Engineer: What surface does this minibinder cover on its target, the Clp protease adapter ClpS from Rhizobium?

The target sequence is MSDNDIALKPKARSKPKLDRPKLYKVILVNDDFTPREFVIMVLKAVFRMSEETGYRVMLTAHKLGTSVVVVCAKDIAETKAKEAVDFGKEAGFPLMFVTEPEE

The starting binder is MSEENKEEVLEMLQDLIDYLEAEGEDEAREMVEKIKEAVEEDKLSLIEVIRELMDTASEQAEEKGEIGPAEFALIDLGADIYIEFGSNLN

Co-folded model of the target and the binder:
């Protein structure tokens, strides 16, 4: 609990969001081996995307190298990312999702 | 795959076959009929069914140069199988 340990310090410079939960991005990382159709299927199945949204997220990752899939609580982000990566592993693909703080 | 999951997957595959026939997608239909036959013969696990559906979608999309309605129907079935039976993969 870092906020409890530093409660004695002045807060004049800081603008922390102490009472807001940290959000995490789930990020699809492009690879050249997982078929586009499988990527779209995982986005629909694991992240509940529509066909249109799944297609756009897949295309964004293809063009830019990565695409943000969802922003949510840390536990949910890590669970969903792991589920999607494991699905790719079971199907024999190097599909990769990572998580990182939204800031 | 359990016999209950098998019967449900066969029904889902038949629905896709009927859709593809109605759309005149004869090549995709024939490929899905082979998938259904393999399931009937206990030759495919759930993950293998999903992979075969995605392989079919990929082959058809490459041939057409785009992902069209038939390919999205294949993708949708793969997603539906995962959602309904995902805890039973392997």
């Amino acid at each position: 609990m870092s906020d409890n340990d530093i409660a004695l310090k002045p807060k004049a410079r800081s603008k922390p969001k102490l009472d807001r939960p940290k959000l995490y991005k789930v990020i699809l990382v492009n690879d050249d081996f997982t078929p586009r159709e499988f990527v779209i299927m995982v986005l629909k199945a694991v992240f509940r995307m529509s066909e249109e949204t799944g297609y756009r997220v897949m295309l964004t990752a293809h063009k830019l190298g990565t695409s943000v899939v969802v922003v949510c609580a840390k536990d949910i982000a890590e669970t969903k990312a792991k589920e999607a990566v494991d699905f790719g592993k079971e199907a024999g693909f190097p599909l990769m999702f990572v998580t990182e703080p939204e800031e | 795959m359990s016999e209950e999951n098998k019967e449900e997957v066969l029904e889902m595959l038949q629905d896709l076959i009927d859709y593809l026939e109605a759309e005149g997608e004869d090549e995709a239909r024939e490929m899905v009929e082979k998938i259904k036959e393999a399931v009937e013969e206990d030759k495919l696990s759930l993950i293998e069914v999903i992979r075969e559906l995605m392989d079919t979608a990929s082959e058809q999309a490459e041939e057409k140069g785009e992902i069209g309605p038939a390919e999205f129907a294949l993708i949708d079935l793969g997603a539906d199988i995962y959602i309904e039976f995902g805890s039973n993969l392997n």

Analyst: A mostly helical patch, where target F38, I40, M41, A45 and F87 form a hydrophobic centre, bordered by the charged R36, E37, K44 and E51. The binder covers it with helices 3 and 4 and neighbouring loops. All structures and binding effects here are computed rather than measured, and may be mistaken.

Engineer: The starting binder is our incumbent. Its F72 rests against target E51, and its I83 against target A45. If it acquires F72W and I83Y, which way does binding move?

Analyst: Sharply downward, the predictions say. No reliable binding arrangement emerges, so neither enlargement can be singled out. The incumbent stays.

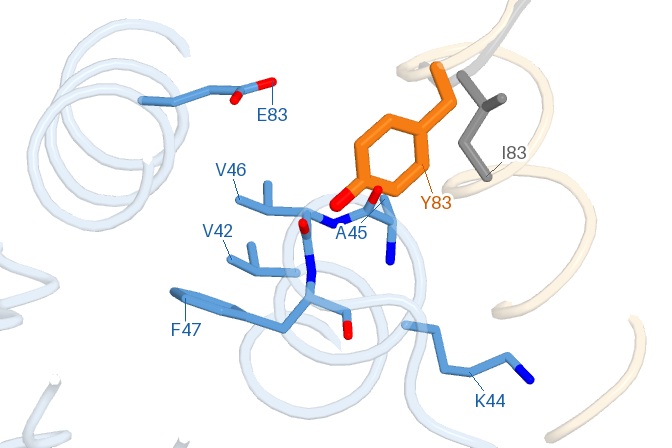
Binder I83Y is overlaid on the earlier pose near target K44, A45 and V46, with the old side chain gray, the new one orange and target residues blue. Only one of the repeated predictions is pictured each time, with dashes for its possible hydrogen bonds; only those that persist from model to model count as bonds in the text.

Engineer: Binder Y82 touches target A45, V46 and F87 and hydrogen-bonds to target E83. Does Y82I, paired with F72W, weaken or strengthen binding?

Analyst: It greatly weakens predicted binding, and the pose is uncertain. Isoleucine cannot make that hydrogen bond, though the bulky tryptophan could equally be responsible.

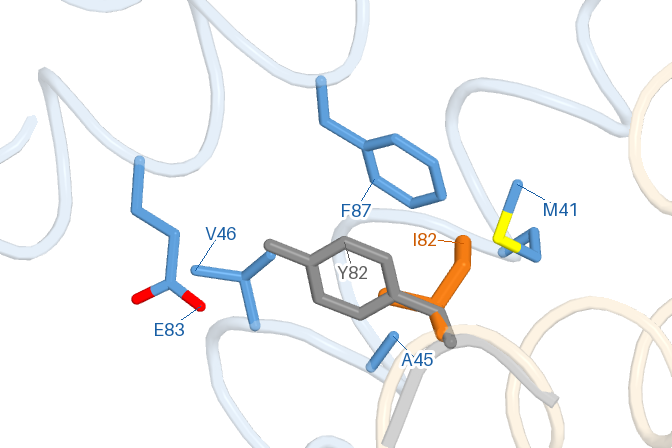
Binder Y82I is overlaid on the earlier pose near target A45, E83 and F87.

Engineer: How do M54F and N90R affect recognition? Binder M54 sits against target F38 and M41, while the terminal N90 has no lasting partner.

Analyst: Predicted recognition suffers badly, with no dependable pose. A rigid ring may fit the hydrophobic centre less well than flexible methionine, but its effect isn't isolated.

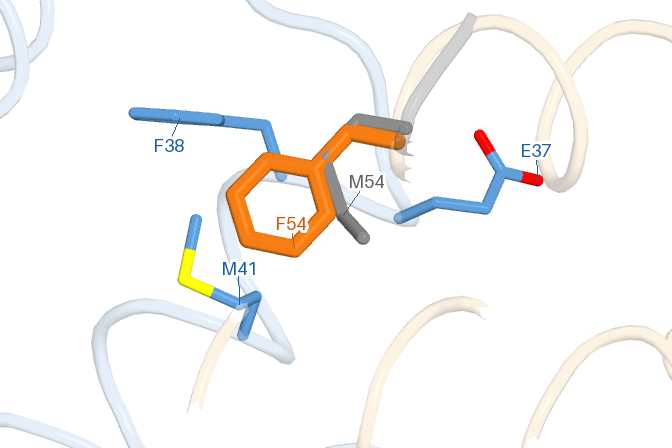
Binder M54F is overlaid on the earlier pose near target E37, F38 and M41.

Engineer: Suppose helix 4 takes F72H and A79V, where it meets target E51 and A45 respectively. Where does binding go?

Analyst: Far down, by prediction. The binder finds no convincing placement. Polar histidine may replace phenylalanine's packing poorly, although this round cannot separate the mutations.

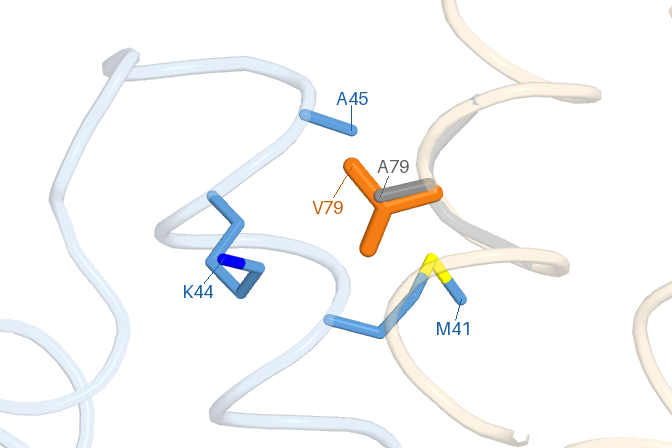
Binder A79V is overlaid on the earlier pose near target M41, K44 and A45.

Engineer: Binder A57, in helix 3, touches target E37. Does A57G help or hurt alongside Y82I, beside target F87?

Analyst: The pair is predicted to hurt severely. There are no trustworthy contacts to read, but glycine tends to loosen helices, which may matter here.

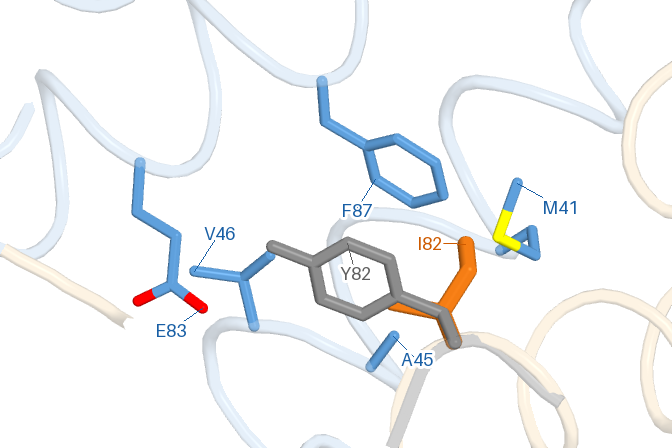
Binder Y82I is overlaid on the earlier pose near target M41, A45 and F87.

Engineer: Binder loop residue I67 touches target R36, E37 and Y55, and binder A79 faces target A45. What do I67L and A79H do to recognition?

Analyst: Modelled recognition suffers greatly, leaving the pose unresolved. Histidine may crowd alanine's spot, or leucine's different branching may not suit the loop.

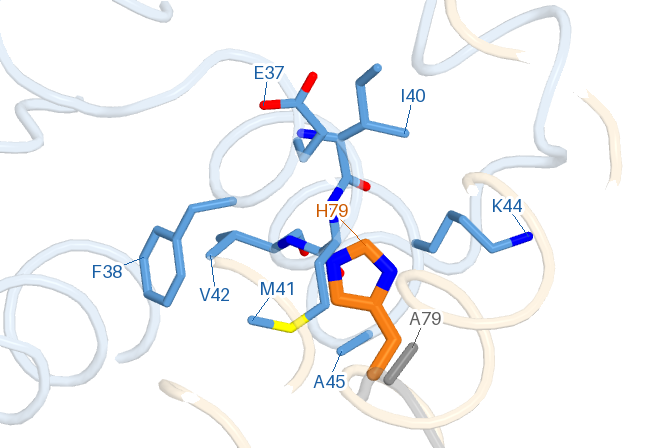
Binder A79H is overlaid on the earlier pose near target M41, K44 and A45.

Engineer: Which way would binding move with I50M and N90H? Binder I50, in helix 3, leans on target F87, and the binder's N90 is free.

Analyst: Steeply downward, in the prediction, with no settled pose. Isoleucine's compact, branched shape may matter, though the terminal change confounds that reading.

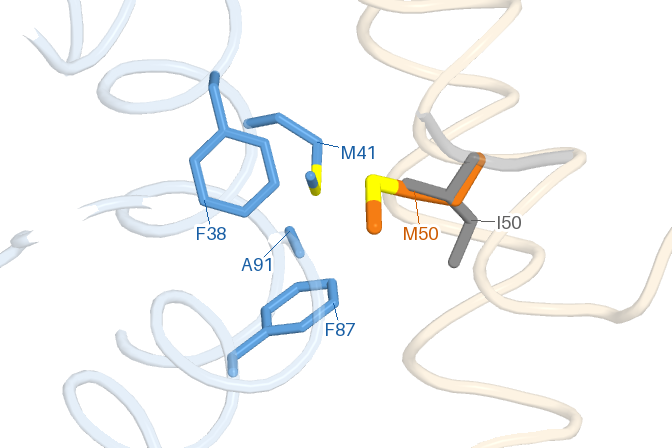
Binder I50M is overlaid on the earlier pose near target F38, M41 and F87.

Engineer: Binder D76 forms a salt bridge with target K44, near the like charge of target E51. Does D76E, with I83P beside target A45, weaken or strengthen binding?

Analyst: Computed binding weakens drastically, and no clear pose remains. Proline lacks the backbone hydrogen a helix needs, so it plausibly disrupts helix 4, obscuring any effect of the longer acid.

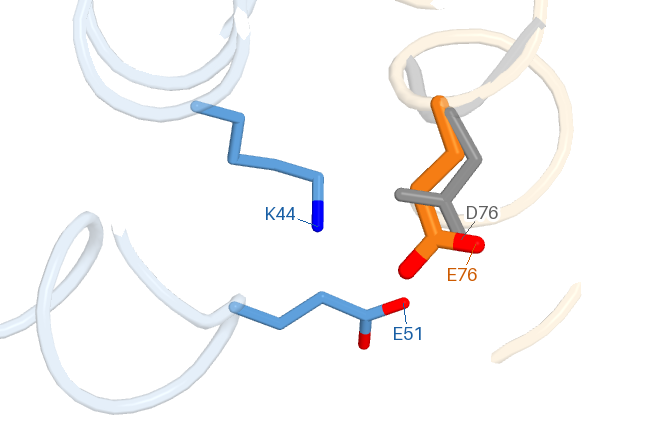
Binder D76E is overlaid on the earlier pose near target K44 and E51.

Engineer: Binder R51 touches target A91 and hydrogen-bonds to its backbone, while binder A57 meets target E37. How does recognition respond to R51M and A57S?

Analyst: It is expected to suffer heavily. The placement is doubtful, but methionine cannot supply arginine's hydrogen bond, which may cost helix 3 an anchor.

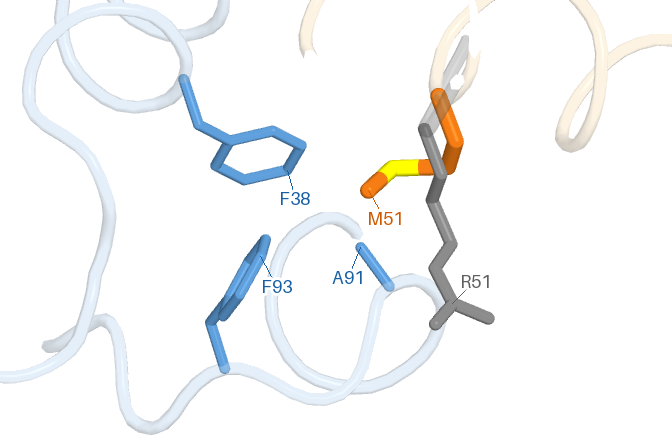
Binder R51M is shown near target F38, A91 and F93.

Engineer: Binder I75 nestles among target E37, I40 and M41, with binder I83 against target A45. Where would I75A and I83V take binding?

Analyst: Much lower, by prediction, without a reliable pose. Both trim hydrophobic bulk from helix 4, probably leaving the interface underfilled. The starting binder is still the incumbent.

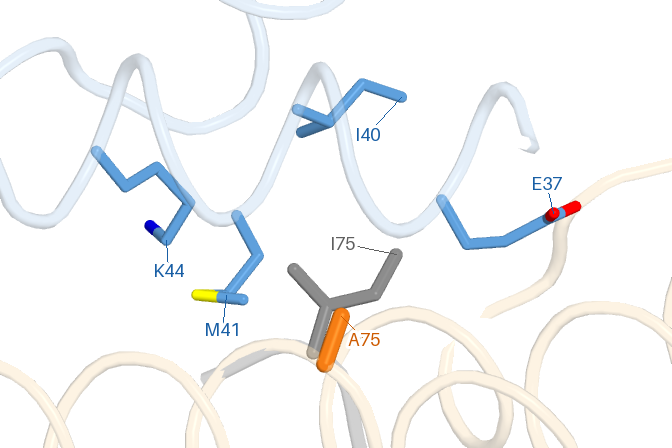
Binder I75A is overlaid on the earlier pose near target E37, I40 and M41.

Engineer: Does combining Y82I and I83Y weaken or strengthen binding? Both old residues touch target A45, and the tyrosine also reaches target V46, E83 and F87.

Analyst: It greatly strengthens predicted binding, and this becomes the incumbent. Binder I82 packs against target A45 and F87, while binder Y83 touches target A45 and R48, hydrogen-bonding to the latter. Binder M54 gains target P35 and F93, and binder A79 gains target M41, though binder S58 loses its hydrogen bond to target E37.

Both mutations appear in earlier losing pairs. Either their partners there do the harm, or these neighbours work together, shifting the aromatic ring toward the polar rim.

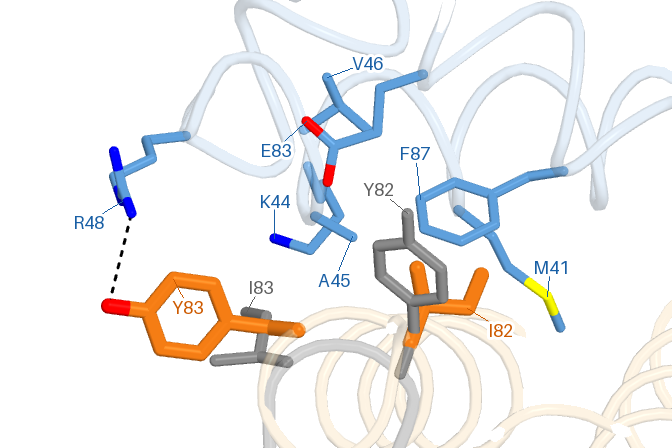
Binder Y82I and I83Y are shown with target A45, R48 and F87.

Engineer: What happens to recognition with Y83R and E84R? Binder Y83 now meets target A45 and R48, while binder E84 has no regular contact.

Analyst: Predicted recognition suffers badly, with no credible pose, so both are dropped. Added positive charge may be repelled by target R48.

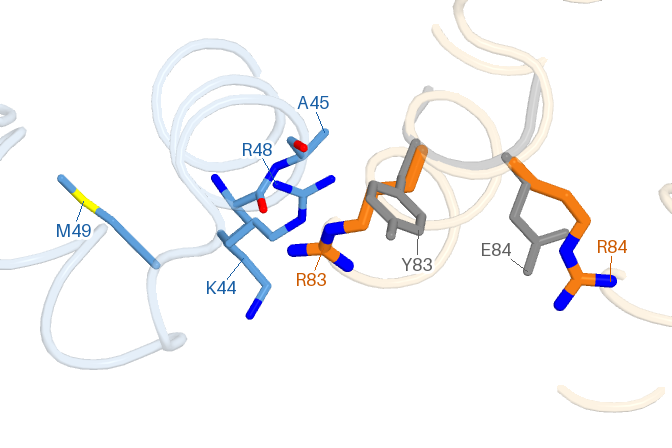
Binder Y83R and E84R are overlaid on the earlier pose near target K44, A45 and R48.

Engineer: Binder A61, in helix 3, only grazes target R36 and E37, and binder A79 touches target M41 and A45. Which way do A61E and A79V move binding?

Analyst: Upward, the predictions say, and both join the incumbent. Binder E61 forms a salt bridge with target R36, despite lying against the like-charged target E37. Binder V79 keeps alanine's partners. Binder I50 gains target F38 and M41, and binder R51 gains target F93. Meanwhile binder M54 loses target P35 and F93, and binder I67 loses target R36. The charge pairing, fuller packing or both could explain the gain.

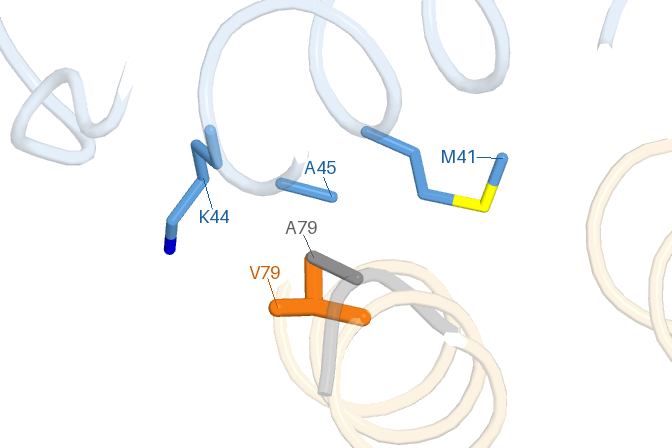
Binder A79V is shown with target M41, K44 and A45.

Engineer: In this incumbent, Y83 touches target A45 and hydrogen-bonds to the backbone of target K44. Binder E63, in helix 3, has no stable partner. Do E63R and Y83Q weaken or strengthen binding?

Analyst: Neither; predicted binding is about steady, so the incumbent stays. Binder R63 remains unengaged, and binder I50 loses target F38. Binder Q83 touches target A45 and hydrogen-bonds to its backbone, suggesting that a ring is dispensable there.

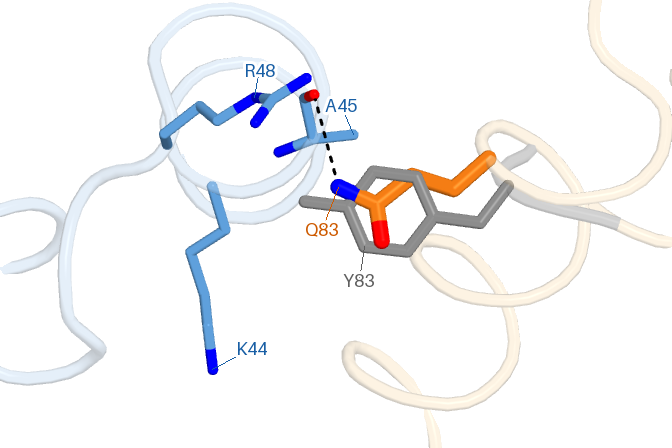
Binder Y83Q is shown with target K44, A45 and R48.

Engineer: Binder D76 pairs with target K44, and binder V79 contacts target M41 and A45. How does recognition fare with D76N and V79I?

Analyst: Far worse, as modelled, and the placement is unclear. Neutral asparagine cannot keep the salt bridge, and isoleucine may overfill valine's space.

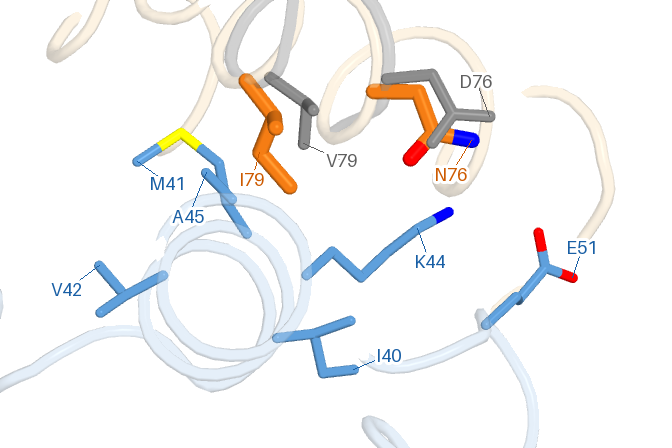
Binder V79I and D76N are overlaid on the earlier pose near target M41, K44, A45 and E51.

Engineer: Binder F72 now lies against target I40 and E51, and binder loop residue G86 just brushes target F87. Where does binding head with F72Y and G86Y?

Analyst: Sharply downward, by prediction, with no dependable pose. The added hydroxyl at 72 may fit poorly, or the loop may need glycine's flexibility.

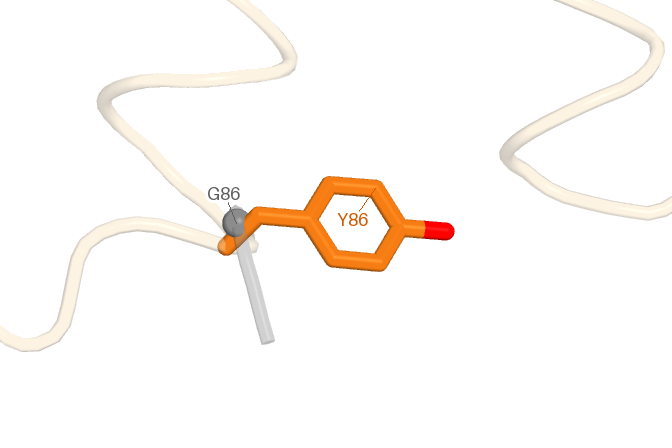
Binder G86Y is overlaid on the earlier pose, with no target residue close enough to draw.

Engineer: Do A57H and G86W weaken or strengthen binding? The alanine rests on target E37, and the glycine skims target F87.

Analyst: They weaken computed binding greatly. Binder W86 does pack against target F87, but the pose shifts: binder H57 scarcely reaches target E37, and binder F72 loses target I40. The added bulk may displace the binder.

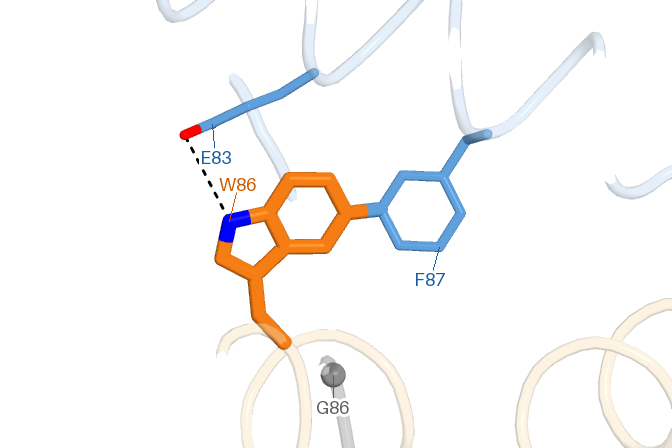
Binder G86W is shown with target E83 and F87.

Engineer: Binder M54 touches target E37, F38 and M41, and binder V79 touches target M41 and A45. What do M54F and V79A mean for recognition?

Analyst: It is predicted to suffer greatly. Binder F54 adds target P35 and F93, and binder A79 trades target A45 for K44. However, binder I50, R51 and I67 lose target M41, F93 and E37 respectively. The ring may gain contacts at its neighbours' expense, though losing valine could also matter.

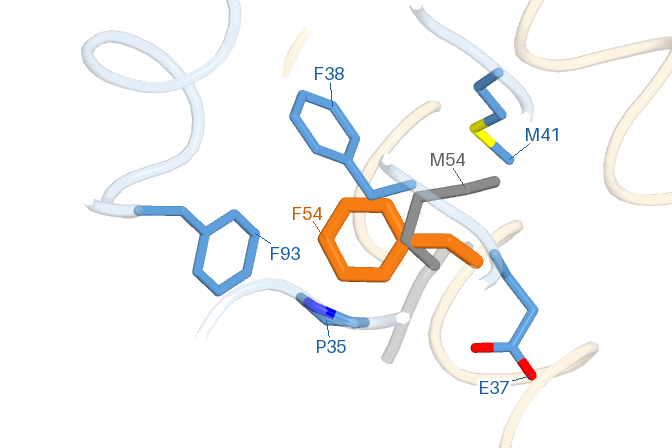
Binder M54F is shown with target P35, F38, M41 and F93.

Engineer: Binder G78, in helix 4, hardly reaches target M41, while binder A57 meets target E37. Which way would A57H and G78W move binding?

Analyst: Far downward, in the prediction, with no convincing pose. These small residues may sit where rings have no room. The incumbent stays.

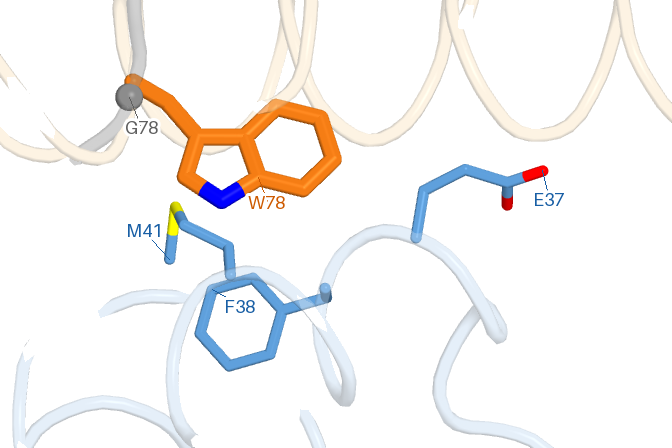
Binder G78W is overlaid on the earlier pose near target E37, F38 and M41.

Engineer: Which design comes out best overall?

Analyst: The one carrying A61E, A79V, Y82I and I83Y. It is predicted to bind far better than the start, with a confidently modelled interface.

Its sequence is MSEENKEEVLEMLQDLIDYLEAEGEDEAREMVEKIKEAVEEDKLSLIEVIRELMDTASEQEEEKGEIGPAEFALIDLGVDIIYEFGSNLN

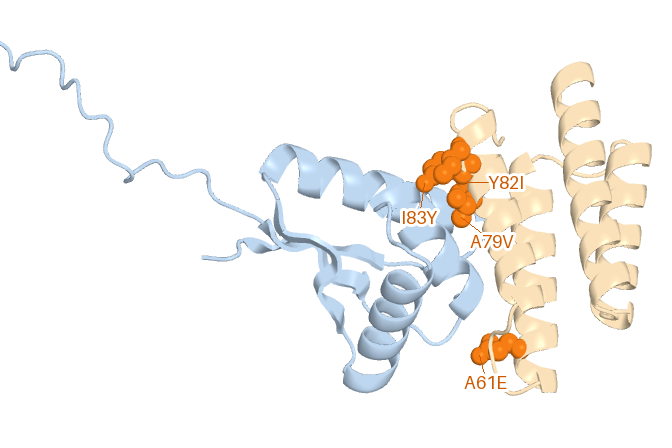
The whole final complex shows the target in pale blue, the binder in pale orange and side chains that differ from the start as orange spheres.

Engineer: So what does this target want from a binder?

Analyst: The predictions favor medium-sized hydrophobic side chains, binder I50, M54, I75, V79 and I82, over the patch around target M41. Binder I47, I67, F72 and L89 pack around its edges. At the rim, they favor acids at binder 61 and 76 facing target R36 and K44, and arginine at binder 51 reaching the backbone of target A91. Binder 83 appears to suit a neutral hydrogen-bond donor, tyrosine or glutamine.

They disfavor rings at binder 54, 57, 78, 79 and 86, other aromatics in place of binder F72, added positive charge near target R48, and new glycine or proline in the contact helices. Because every mutation comes paired with another, each of these preferences remains an inference.